Antibody substitutions against the MyoB light chain

The target is the MyoB light chain from Dictyostelia: MSDEKSQLIEAFYNFDHDYDGFVSVEEFRGILRDGLPMPEPEIQEFLAAADPNNTGFIDYKAFAAMLYSVDES

The starting antibody Fv (heavy chain H: and light chain L:, each numbered sequentially; unprefixed residues are the target's): VH: QVQLQESGPGLVKPSETLSLTCTVSGGSISSSSYSWGWIRQPPGKGLEWIGSISSKGYTTYNPSLKSRVTISVDTSKNQFSLKMNSMTAADTAVYYCARLNRPEKIDPDYRRIGYFGYWGQGTLVTVSS VL: QSALTQPPSVSGAPGQRVAISCTGSSANIGAGVDVHWYQQLPRTAPKLLIYGNSKRASGVPDRFSGSQSGTSASLVITGLQPEDEADYFCQSLDVSNRARVFGTGTKVTVL

Predicted structure:
Amino acid sequence: MSDEKSQLIEAFYNFDHDYDGFVSVEEFRGILRDGLPMPEPEIQEFLAAADPNNTGFIDYKAFAAMLYSVDES
Amino acid sequence: QVQLQESGPGLVKPSETLSLTCTVSGGSISSSSYSWGWIRQPPGKGLEWIGSISSKGYTTYNPSLKSRVTISVDTSKNQFSLKMNSMTAADTAVYYCARLNRPEKIDPDYRRIGYFGYWGQGTLVTVSS
Amino acid sequence: QSALTQPPSVSGAPGQRVAISCTGSSANIGAGVDVHWYQQLPRTAPKLLIYGNSKRASGVPDRFSGSQSGTSASLVITGLQPEDEADYFCQSLDVSNRARVFGTGTKVTVL
Repeated sequence: MSDEKSQLIEAFYNFDHDYDGFVSVEEFRGILRDGLPMPEPEIQEFLAAADPNNTGFIDYKAFAAMLYSVDES
Repeated sequence: QVQLQESGPGLVKPSETLSLTCTVSGGSISSSSYSWGWIRQPPGKGLEWIGSISSKGYTTYNPSLKSRVTISVDTSKNQFSLKMNSMTAADTAVYYCARLNRPEKIDPDYRRIGYFGYWGQGTLVTVSS
Repeated sequence: QSALTQPPSVSGAPGQRVAISCTGSSANIGAGVDVHWYQQLPRTAPKLLIYGNSKRASGVPDRFSGSQSGTSASLVITGLQPEDEADYFCQSLDVSNRARVFGTGTKVTVL
């Protein structure tokens, strides 16, 4: 589980153009669709949770923490 | 050694547009390992990040300035530039360009962010009639 | 979204230890975001001193060290020397608005 979290964060890191811990929504969608993979309806649910203010950018470390937090219980 | 040099007018009239250029020498602005930033410092005061640009043109701006700032890159001249509209006396500052270094690979417990590894000498811009 | 808070000044005699605090919030340092430190000698541009919380930039002596805990960071100078007299700024990023933020700055005076 934590290896998968680290791999996901590293995938996002490669698209963090400004080195600030964020990726664009477009790159976020592409990574989830192709890398996991994740179906588009599920991506839309995660996008609504990850960018609730519609900024166009995703805090990908916060997203990875949210995605894998259920296993802690 | 990479060197950065700001150039542009030192005096700008109120309501006019500031235009500055940073010339990069001793290294390529096209490197995927770096982005490029503008930071300012009012006399006797602290530092304020204005914005940053990647070699491919992806920009990020300080939200407090975003409505009046445009940063651009010209890879053929190894330069990047700042335009800031609607200047006021509060915008009087030394303006620095800087190279933003890519951080180490991400740590599961930390948010690694880029750092300004090299700075230009700065250029004073005074906003006065 | 506020600037990181630093004491306006600290002082010490040559050879002494000084510490500079950098207080942030849950939106920046407390979110695990890196803290970087810059040294600005009089009438010069800032220079990178510490990055990634604790790593020294090339050429920086080991009497400079950085640490982070909770919502705060600290820069420590041991064996204080006259050339350390400068302004010091911490820097992080506010994740709530994706803005890089600097500390308010600390003037180190060597007595």

All structures and binding outcomes here are computed predictions, not measurements.

1. What happens with H:Ser35 to Ile, H:Tyr58 to Leu, H:Leu100 to Phe and H:Gly114 to Pro? In the starting design, the first parent, H:Ser35 hydrogen-bonds to the His17 backbone and H:Tyr58 rests on His17. H:Leu100 lies against Tyr19, which shares a backbone hydrogen bond with H:Gly114. Result: Computed binding goes down, and the parent stays. The complex cannot be modelled reliably, but proline lacks an amide hydrogen and may disrupt the backbone pairing.

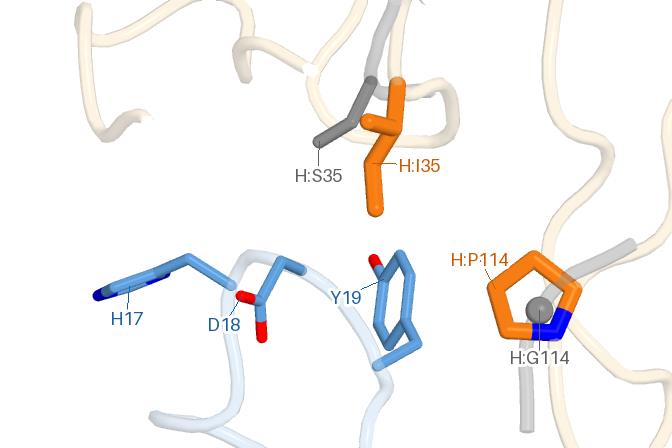
H:Ser35 to Ile and H:Gly114 to Pro beside His17, Asp18 and Tyr19, with old side chains gray, new ones orange and target residues blue. Each close-up shows one of several predicted models, with close polar atoms joined by dashes; the text goes by what most predictions agree on, which may be fewer bonds.

2. How does the parent respond to H:Ser52 to Phe, H:Pro103 to Ala and H:Arg111 to Gly? H:Ser52 grazes Asp18. H:Pro103 contacts Tyr19 and bonds through its backbone to Tyr13, while H:Arg111 forms a salt bridge with Asp59 and leans on Lys61. Result: This design is predicted to bind worse. Its placement is uncertain, though glycine cannot keep the salt bridge, and losing proline may loosen CDR-H3.

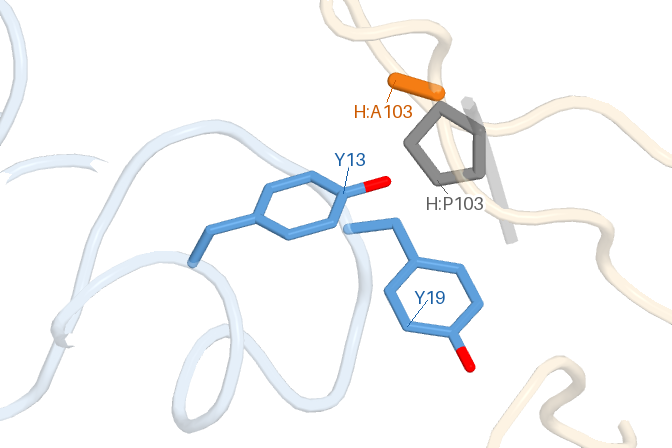
H:Pro103 to Ala, with Tyr13 and Tyr19.

3. What follows from H:Leu100 to Glu, L:Arg98 to His and L:Arg100 to Tyr? H:Leu100 touches Tyr19. In CDR-L3, L:Arg98 pairs with Asp20 and covers Phe22 and Phe57, and L:Arg100 hydrogen-bonds to the backbone of Asp18 and Tyr19. Result: The substitutions are predicted to destabilize the complex. No dependable structure emerges, but removing positive charge and adding negative charge probably suits this acidic target loop poorly.

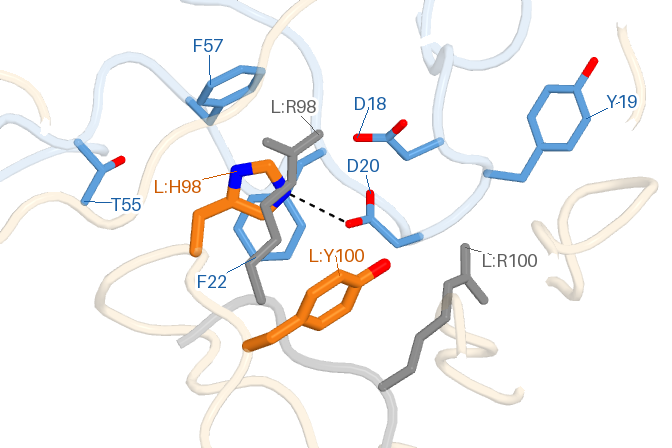
L:Arg98 to His and L:Arg100 to Tyr near Asp18, Tyr19, Asp20, Phe22 and Phe57.

4. What do H:Ser33 to Trp, H:Ile113 to Leu and L:Arg98 to Leu do? The H:Ser33 backbone bonds to Tyr19, H:Ile113 sits against Asp20, and L:Arg98 spans Asp20, Phe22 and Phe57. Result: Computed binding falls sharply, so the starting design remains the parent. The new contacts are unresolved. Leucine could suit the aromatic rings but cannot pair with Asp20, and tryptophan may crowd CDR-H1.

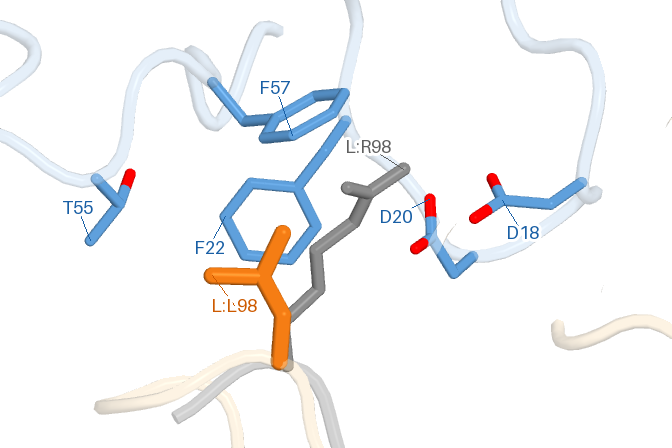
L:Arg98 to Leu, with Asp20, Phe22 and Phe57.

5. How does a design with H:Ser35 to Pro, H:Asn101 to Met and H:Lys105 to Asn fare? H:Ser35 in CDR-H1 bonds to the His17 backbone. In CDR-H3, H:Asn101 brushes Tyr19 and H:Lys105 has no lasting contact. Result: It is predicted to bind far better and becomes the parent. H:Pro35 nestles against Asp18 and Tyr19, while the other new residues make only glancing contact. The backbone bonds from H:Ser32, H:Ser33 and H:Tyr34 to Tyr19 disappear, but H:Ser54 settles on His17 and Asp18, and H:Lys56 on His17. The rigid ring may seat the target loop more snugly against CDR-H2, although no substitution is tested alone.

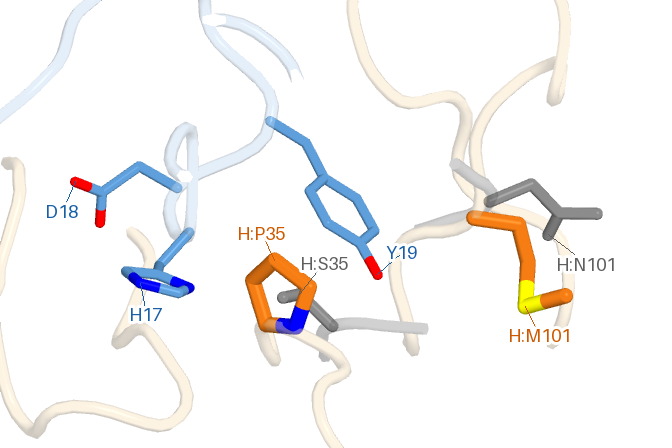
H:Ser35 to Pro and H:Asn101 to Met, with His17, Asp18 and Tyr19.

6. What comes of H:Asn105 to Lys, H:Ile106 to Pro, H:Pro108 to Gln and H:Tyr110 to Arg, all in CDR-H3? H:Asn105 skims Tyr13, H:Ile106 lies on Glu10 and Tyr13, and H:Pro108 and H:Tyr110 bond through their backbones to Lys61. Result: Computed binding goes up, and this becomes the parent. The restored H:Lys105 forms a salt bridge with Glu10 and touches Tyr13, and H:Pro106 fits against Ile9 and Tyr13. H:Gln108 keeps the backbone bond, H:Arg110 only grazes Lys61, and H:Ser33 regains its backbone bond to Tyr19. Added positive charge and a good fit to this target helix may both contribute.

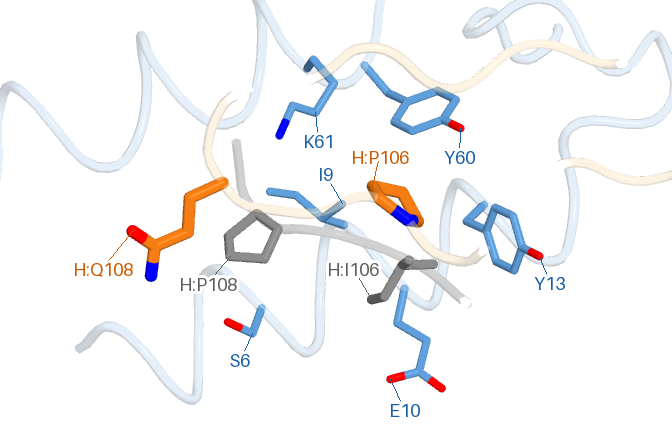
H:Ile106 to Pro and H:Pro108 to Gln near Ser6, Ile9, Glu10, Tyr13 and Lys61.

7. What is the effect of H:Tyr58 to Gln, H:Asp109 to Phe and H:Arg112 to Thr? H:Tyr58 in CDR-H2 now lies on Ser24 and Phe57, while H:Asp109 and H:Arg112 are at the fringe, by Lys61 and Gly21 respectively. Result: Computed binding is about unchanged, and the parent is kept. H:Gln58 hydrogen-bonds to Asp18 and still touches Phe57, and the other two remain peripheral. H:Asp107 loses its backbone bond to Lys61, so gains and losses may cancel.

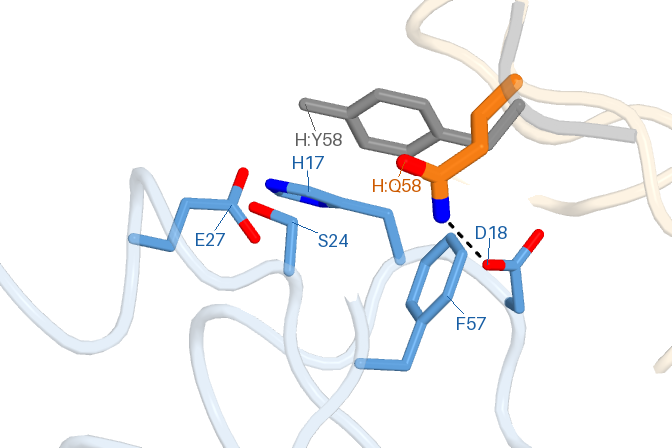
H:Tyr58 to Gln, with Asp18, Ser24 and Phe57.

8. How do H:Ser33 to Pro, H:Gly114 to Arg and L:Arg100 to Asn affect the complex? All three original residues hydrogen-bond to Tyr19, and L:Arg100 also holds the Asp18 backbone. Result: They are predicted to destabilize it greatly. The model gives no trustworthy arrangement. Plausibly, proline removes the serine's bonding groups, arginine crowds the space at glycine, and asparagine is too short to reach the target backbone.

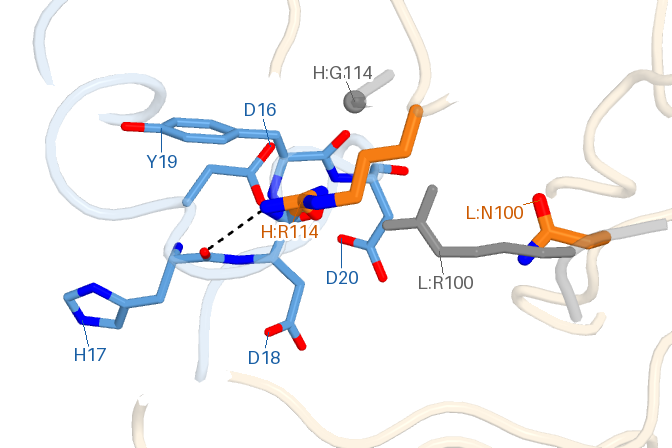
H:Gly114 to Arg and L:Arg100 to Asn beside Asp18, Tyr19 and Asp20.

9. What happens with H:Pro35 to Ser, H:Lys105 to Glu and H:Asp107 to Ser? H:Pro35 contacts Asp18 and Tyr19, H:Lys105 pairs with Glu10 and touches Tyr13, and the H:Asp107 backbone bonds to Lys61. Result: The design is predicted to bind much worse. H:Ser107 keeps the backbone bond and H:Ser35 bonds to His17 again, but H:Ser54 leaves Asp18 and H:Pro106 leaves Ile9. H:Glu105 loses the salt bridge and is probably repelled by Glu10, so both the target's loop and its helix seem less well held.

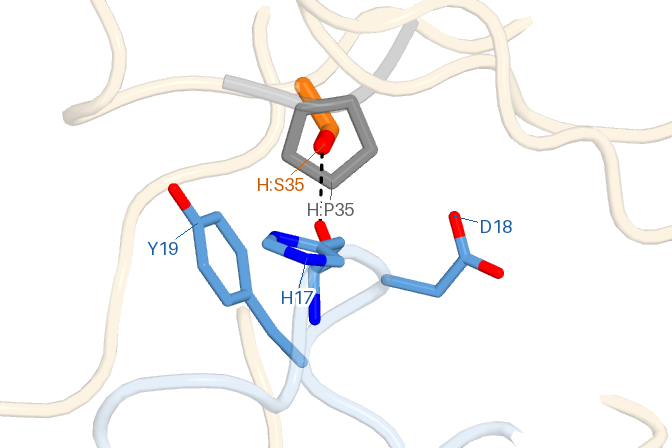
H:Pro35 to Ser, with His17, Asp18 and Tyr19.

10. What do H:Pro35 to Ala, H:Arg112 to Met and L:Leu93 to Tyr bring? H:Pro35 sits on Asp18 and Tyr19, H:Arg112 brushes Gly21, and L:Leu93 rests on Asp20. Result: There is a large drop in computed binding. L:Tyr93 gains a hydrogen bond to Asp20 and contact with Phe22, and H:Met112 stays marginal. H:Ala35 keeps Tyr19 but not Asp18, H:Ser54 also leaves Asp18, and H:Tyr58 returns to His17. This resembles the starting arrangement, suggesting that a small nonpolar residue cannot stand in for proline.

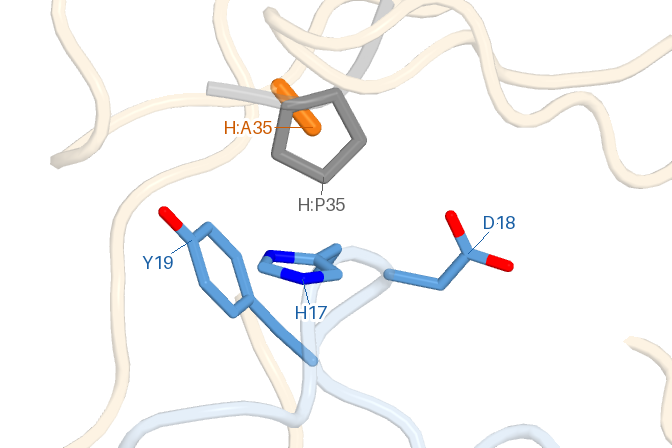
H:Pro35 to Ala near His17, Asp18 and Tyr19.

11. How does the parent take H:Pro35 to Ser, H:Met101 to Glu and H:Pro103 to Ala? Both prolines touch Tyr19, which H:Met101 only skims. H:Pro35 also meets Asp18, and the H:Pro103 backbone bonds to Tyr13. Result: These are predicted to strongly destabilize the complex. H:Ala103 keeps the backbone bond but loses Tyr19, and H:Glu101 adds negative charge near an acidic loop without finding a partner. H:Ser35 bonds to His17, and the contacts again drift toward the starting pattern, a likely part of the cost.

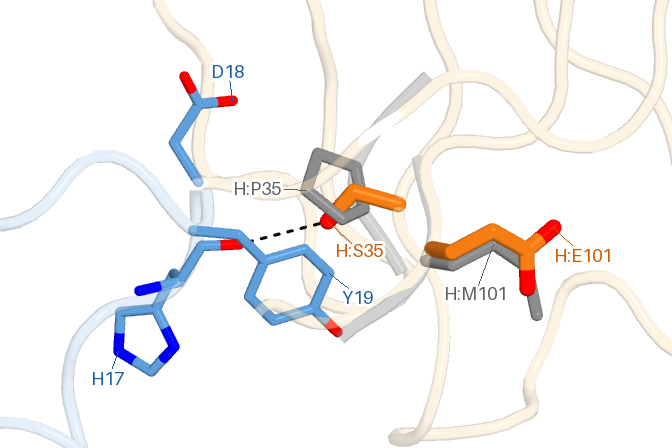
H:Pro35 to Ser and H:Met101 to Glu, with His17, Asp18 and Tyr19.

12. What follows from H:Ser33 to Arg, H:Ser54 to Lys and L:Leu93 to Lys? H:Ser33 bonds to Tyr19 through both backbone and side chain, H:Ser54 lies against His17 and Asp18, and L:Leu93 touches Asp20. Result: Computed binding goes down steeply. H:Arg33 keeps only the backbone bond, H:Lys54 bonds to His17 but leaves Asp18, and L:Lys93 lies along Asp20 and Phe22. None forms a salt bridge, and H:Lys56 and H:Tyr58 lose their contacts. Long side chains may pry this close fit apart despite their complementary charge.

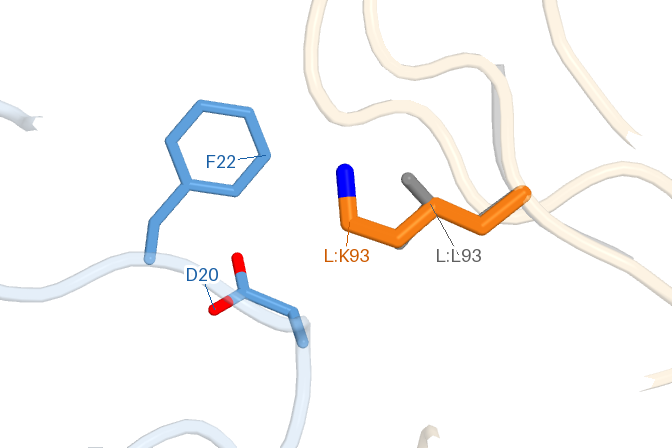
L:Leu93 to Lys beside Asp20 and Phe22.

13. What is the effect of H:Tyr58 to Arg, H:Met101 to Leu, H:Lys105 to Arg and H:Gly114 to Glu? H:Tyr58 covers Ser24 and Phe57, H:Met101 grazes Tyr19, H:Lys105 meets Glu10 and Tyr13, and H:Gly114 pairs with the Tyr19 backbone. Result: The design is predicted to bind far worse. Yet H:Arg58 forms salt bridges with Asp18 and Glu27, H:Arg105 keeps the bridge to Glu10, and H:Leu101 changes little. H:Glu114 retains the backbone bond and presses on Tyr19, while H:Pro35 loses Asp18. The contacts do not clearly explain the drop, though an acidic side chain replacing glycine is a suspect.

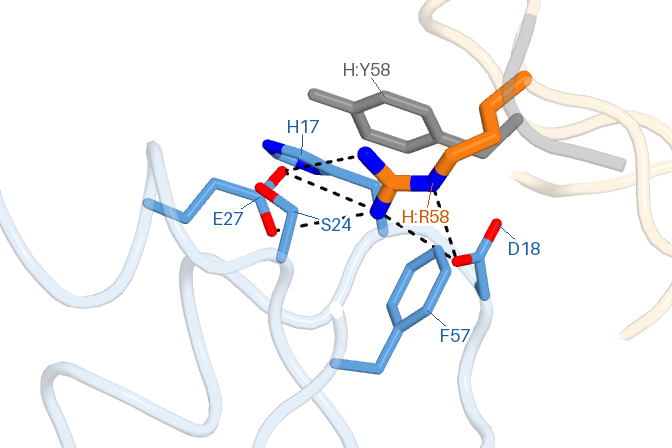
H:Tyr58 to Arg, with Asp18, Ser24, Glu27 and Phe57.

14. What comes of H:Tyr58 to Gln, H:Thr60 to Val and H:Arg112 to Thr? H:Tyr58 rests on Ser24 and Phe57, H:Thr60 lightly touches Asp18 and Asp20, and H:Arg112 skims Gly21. Result: The set is predicted to stabilize the complex, giving a new parent. H:Gln58 hydrogen-bonds to Asp18, H:Val60 packs against that same residue, and H:Thr112 meets Tyr13. H:Gln108 also settles on Ser6. Design 7 shared two of these substitutions without a gain, so either H:Val60 helps, perhaps by fitting more closely against Asp18, or H:Phe109 held that design back.

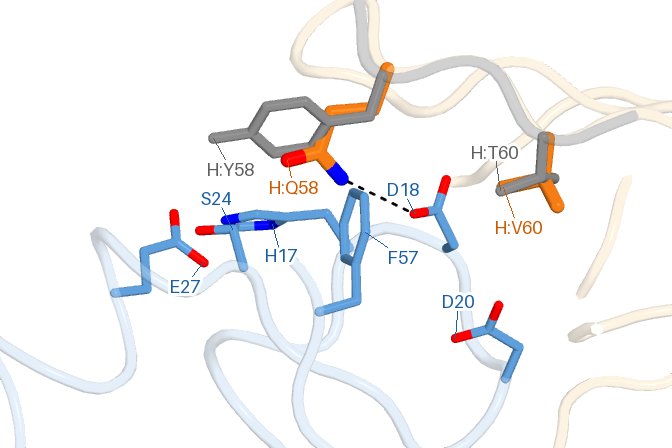
H:Tyr58 to Gln and H:Thr60 to Val near Asp18, Asp20, Ser24 and Phe57.

15. How does a design with H:Pro35 to Ser, H:Thr112 to Arg and L:Leu93 to Val fare? H:Pro35 lies on Asp18 and Tyr19, H:Thr112 on Tyr13, and L:Leu93 on Asp20. Result: Computed binding falls a long way, and the parent stays. H:Arg112 finds no stable partner, and the shorter L:Val93 scarcely reaches Asp20. H:Ser35 bonds to His17 and touches Tyr19, but H:Ser54 slips off Asp18, as it does whenever H:Pro35 is replaced. That recurring pattern points to the proline, although other substitutions always accompany its loss.

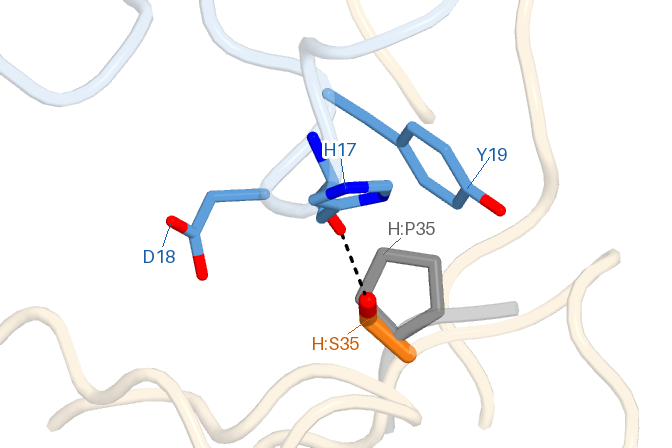
H:Pro35 to Ser beside His17, Asp18 and Tyr19.

Design 14 is the best overall and is predicted to bind far better than the start, with a confidently modelled interface. It carries H:Pro35 and H:Met101 from design 5, H:Pro106, H:Gln108 and H:Arg110 from design 6, and its own H:Gln58, H:Val60 and H:Thr112.

Its sequence is: VH: QVQLQESGPGLVKPSETLSLTCTVSGGSISSSSYPWGWIRQPPGKGLEWIGSISSKGQTVYNPSLKSRVTISVDTSKNQFSLKMNSMTAADTAVYYCARLMRPEKPDQDRRTIGYFGYWGQGTLVTVSS VL: QSALTQPPSVSGAPGQRVAISCTGSSANIGAGVDVHWYQQLPRTAPKLLIYGNSKRASGVPDRFSGSQSGTSASLVITGLQPEDEADYFCQSLDVSNRARVFGTGTKVTVL

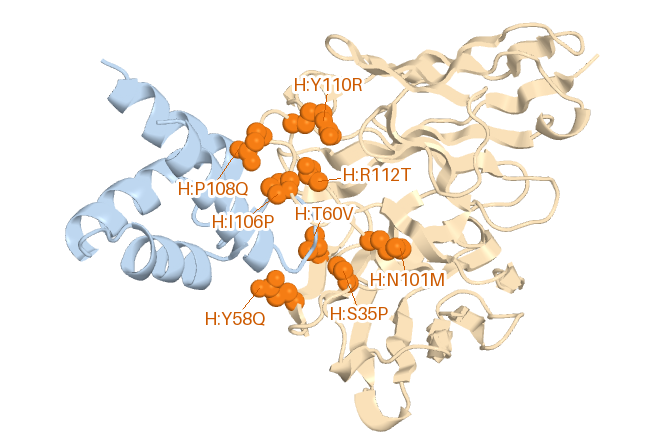
The whole final complex, with the target pale blue, the binder pale orange and side chains that differ from the start as orange spheres.

The predictions favor a close fit around the target loop from His17 to Asp20. That means a rigid H:Pro35, small residues at H:Ser33 and H:Ser54, glycine at H:Gly114, and a hydrogen-bond donor and compact nonpolar neighbour, H:Gln58 and H:Val60, at Asp18. They also favor keeping L:Arg98 and L:Arg100 for the loop's acids and backbone, with L:Leu93 and H:Ile113 against Asp20. In CDR-H3, H:Arg102, H:Pro103, H:Pro106 and H:Thr112 gather around Tyr13, backbone groups hold Lys61, and H:Arg111 supplies a positive charge for Asp59.

Since substitutions come in groups, the cautions are inferences. The predictions argue against replacing H:Pro35, removing the anchoring arginines, putting acids near Glu10 or the acidic loop, and forcing long side chains into the small positions, even when new salt bridges or hydrogen bonds appear.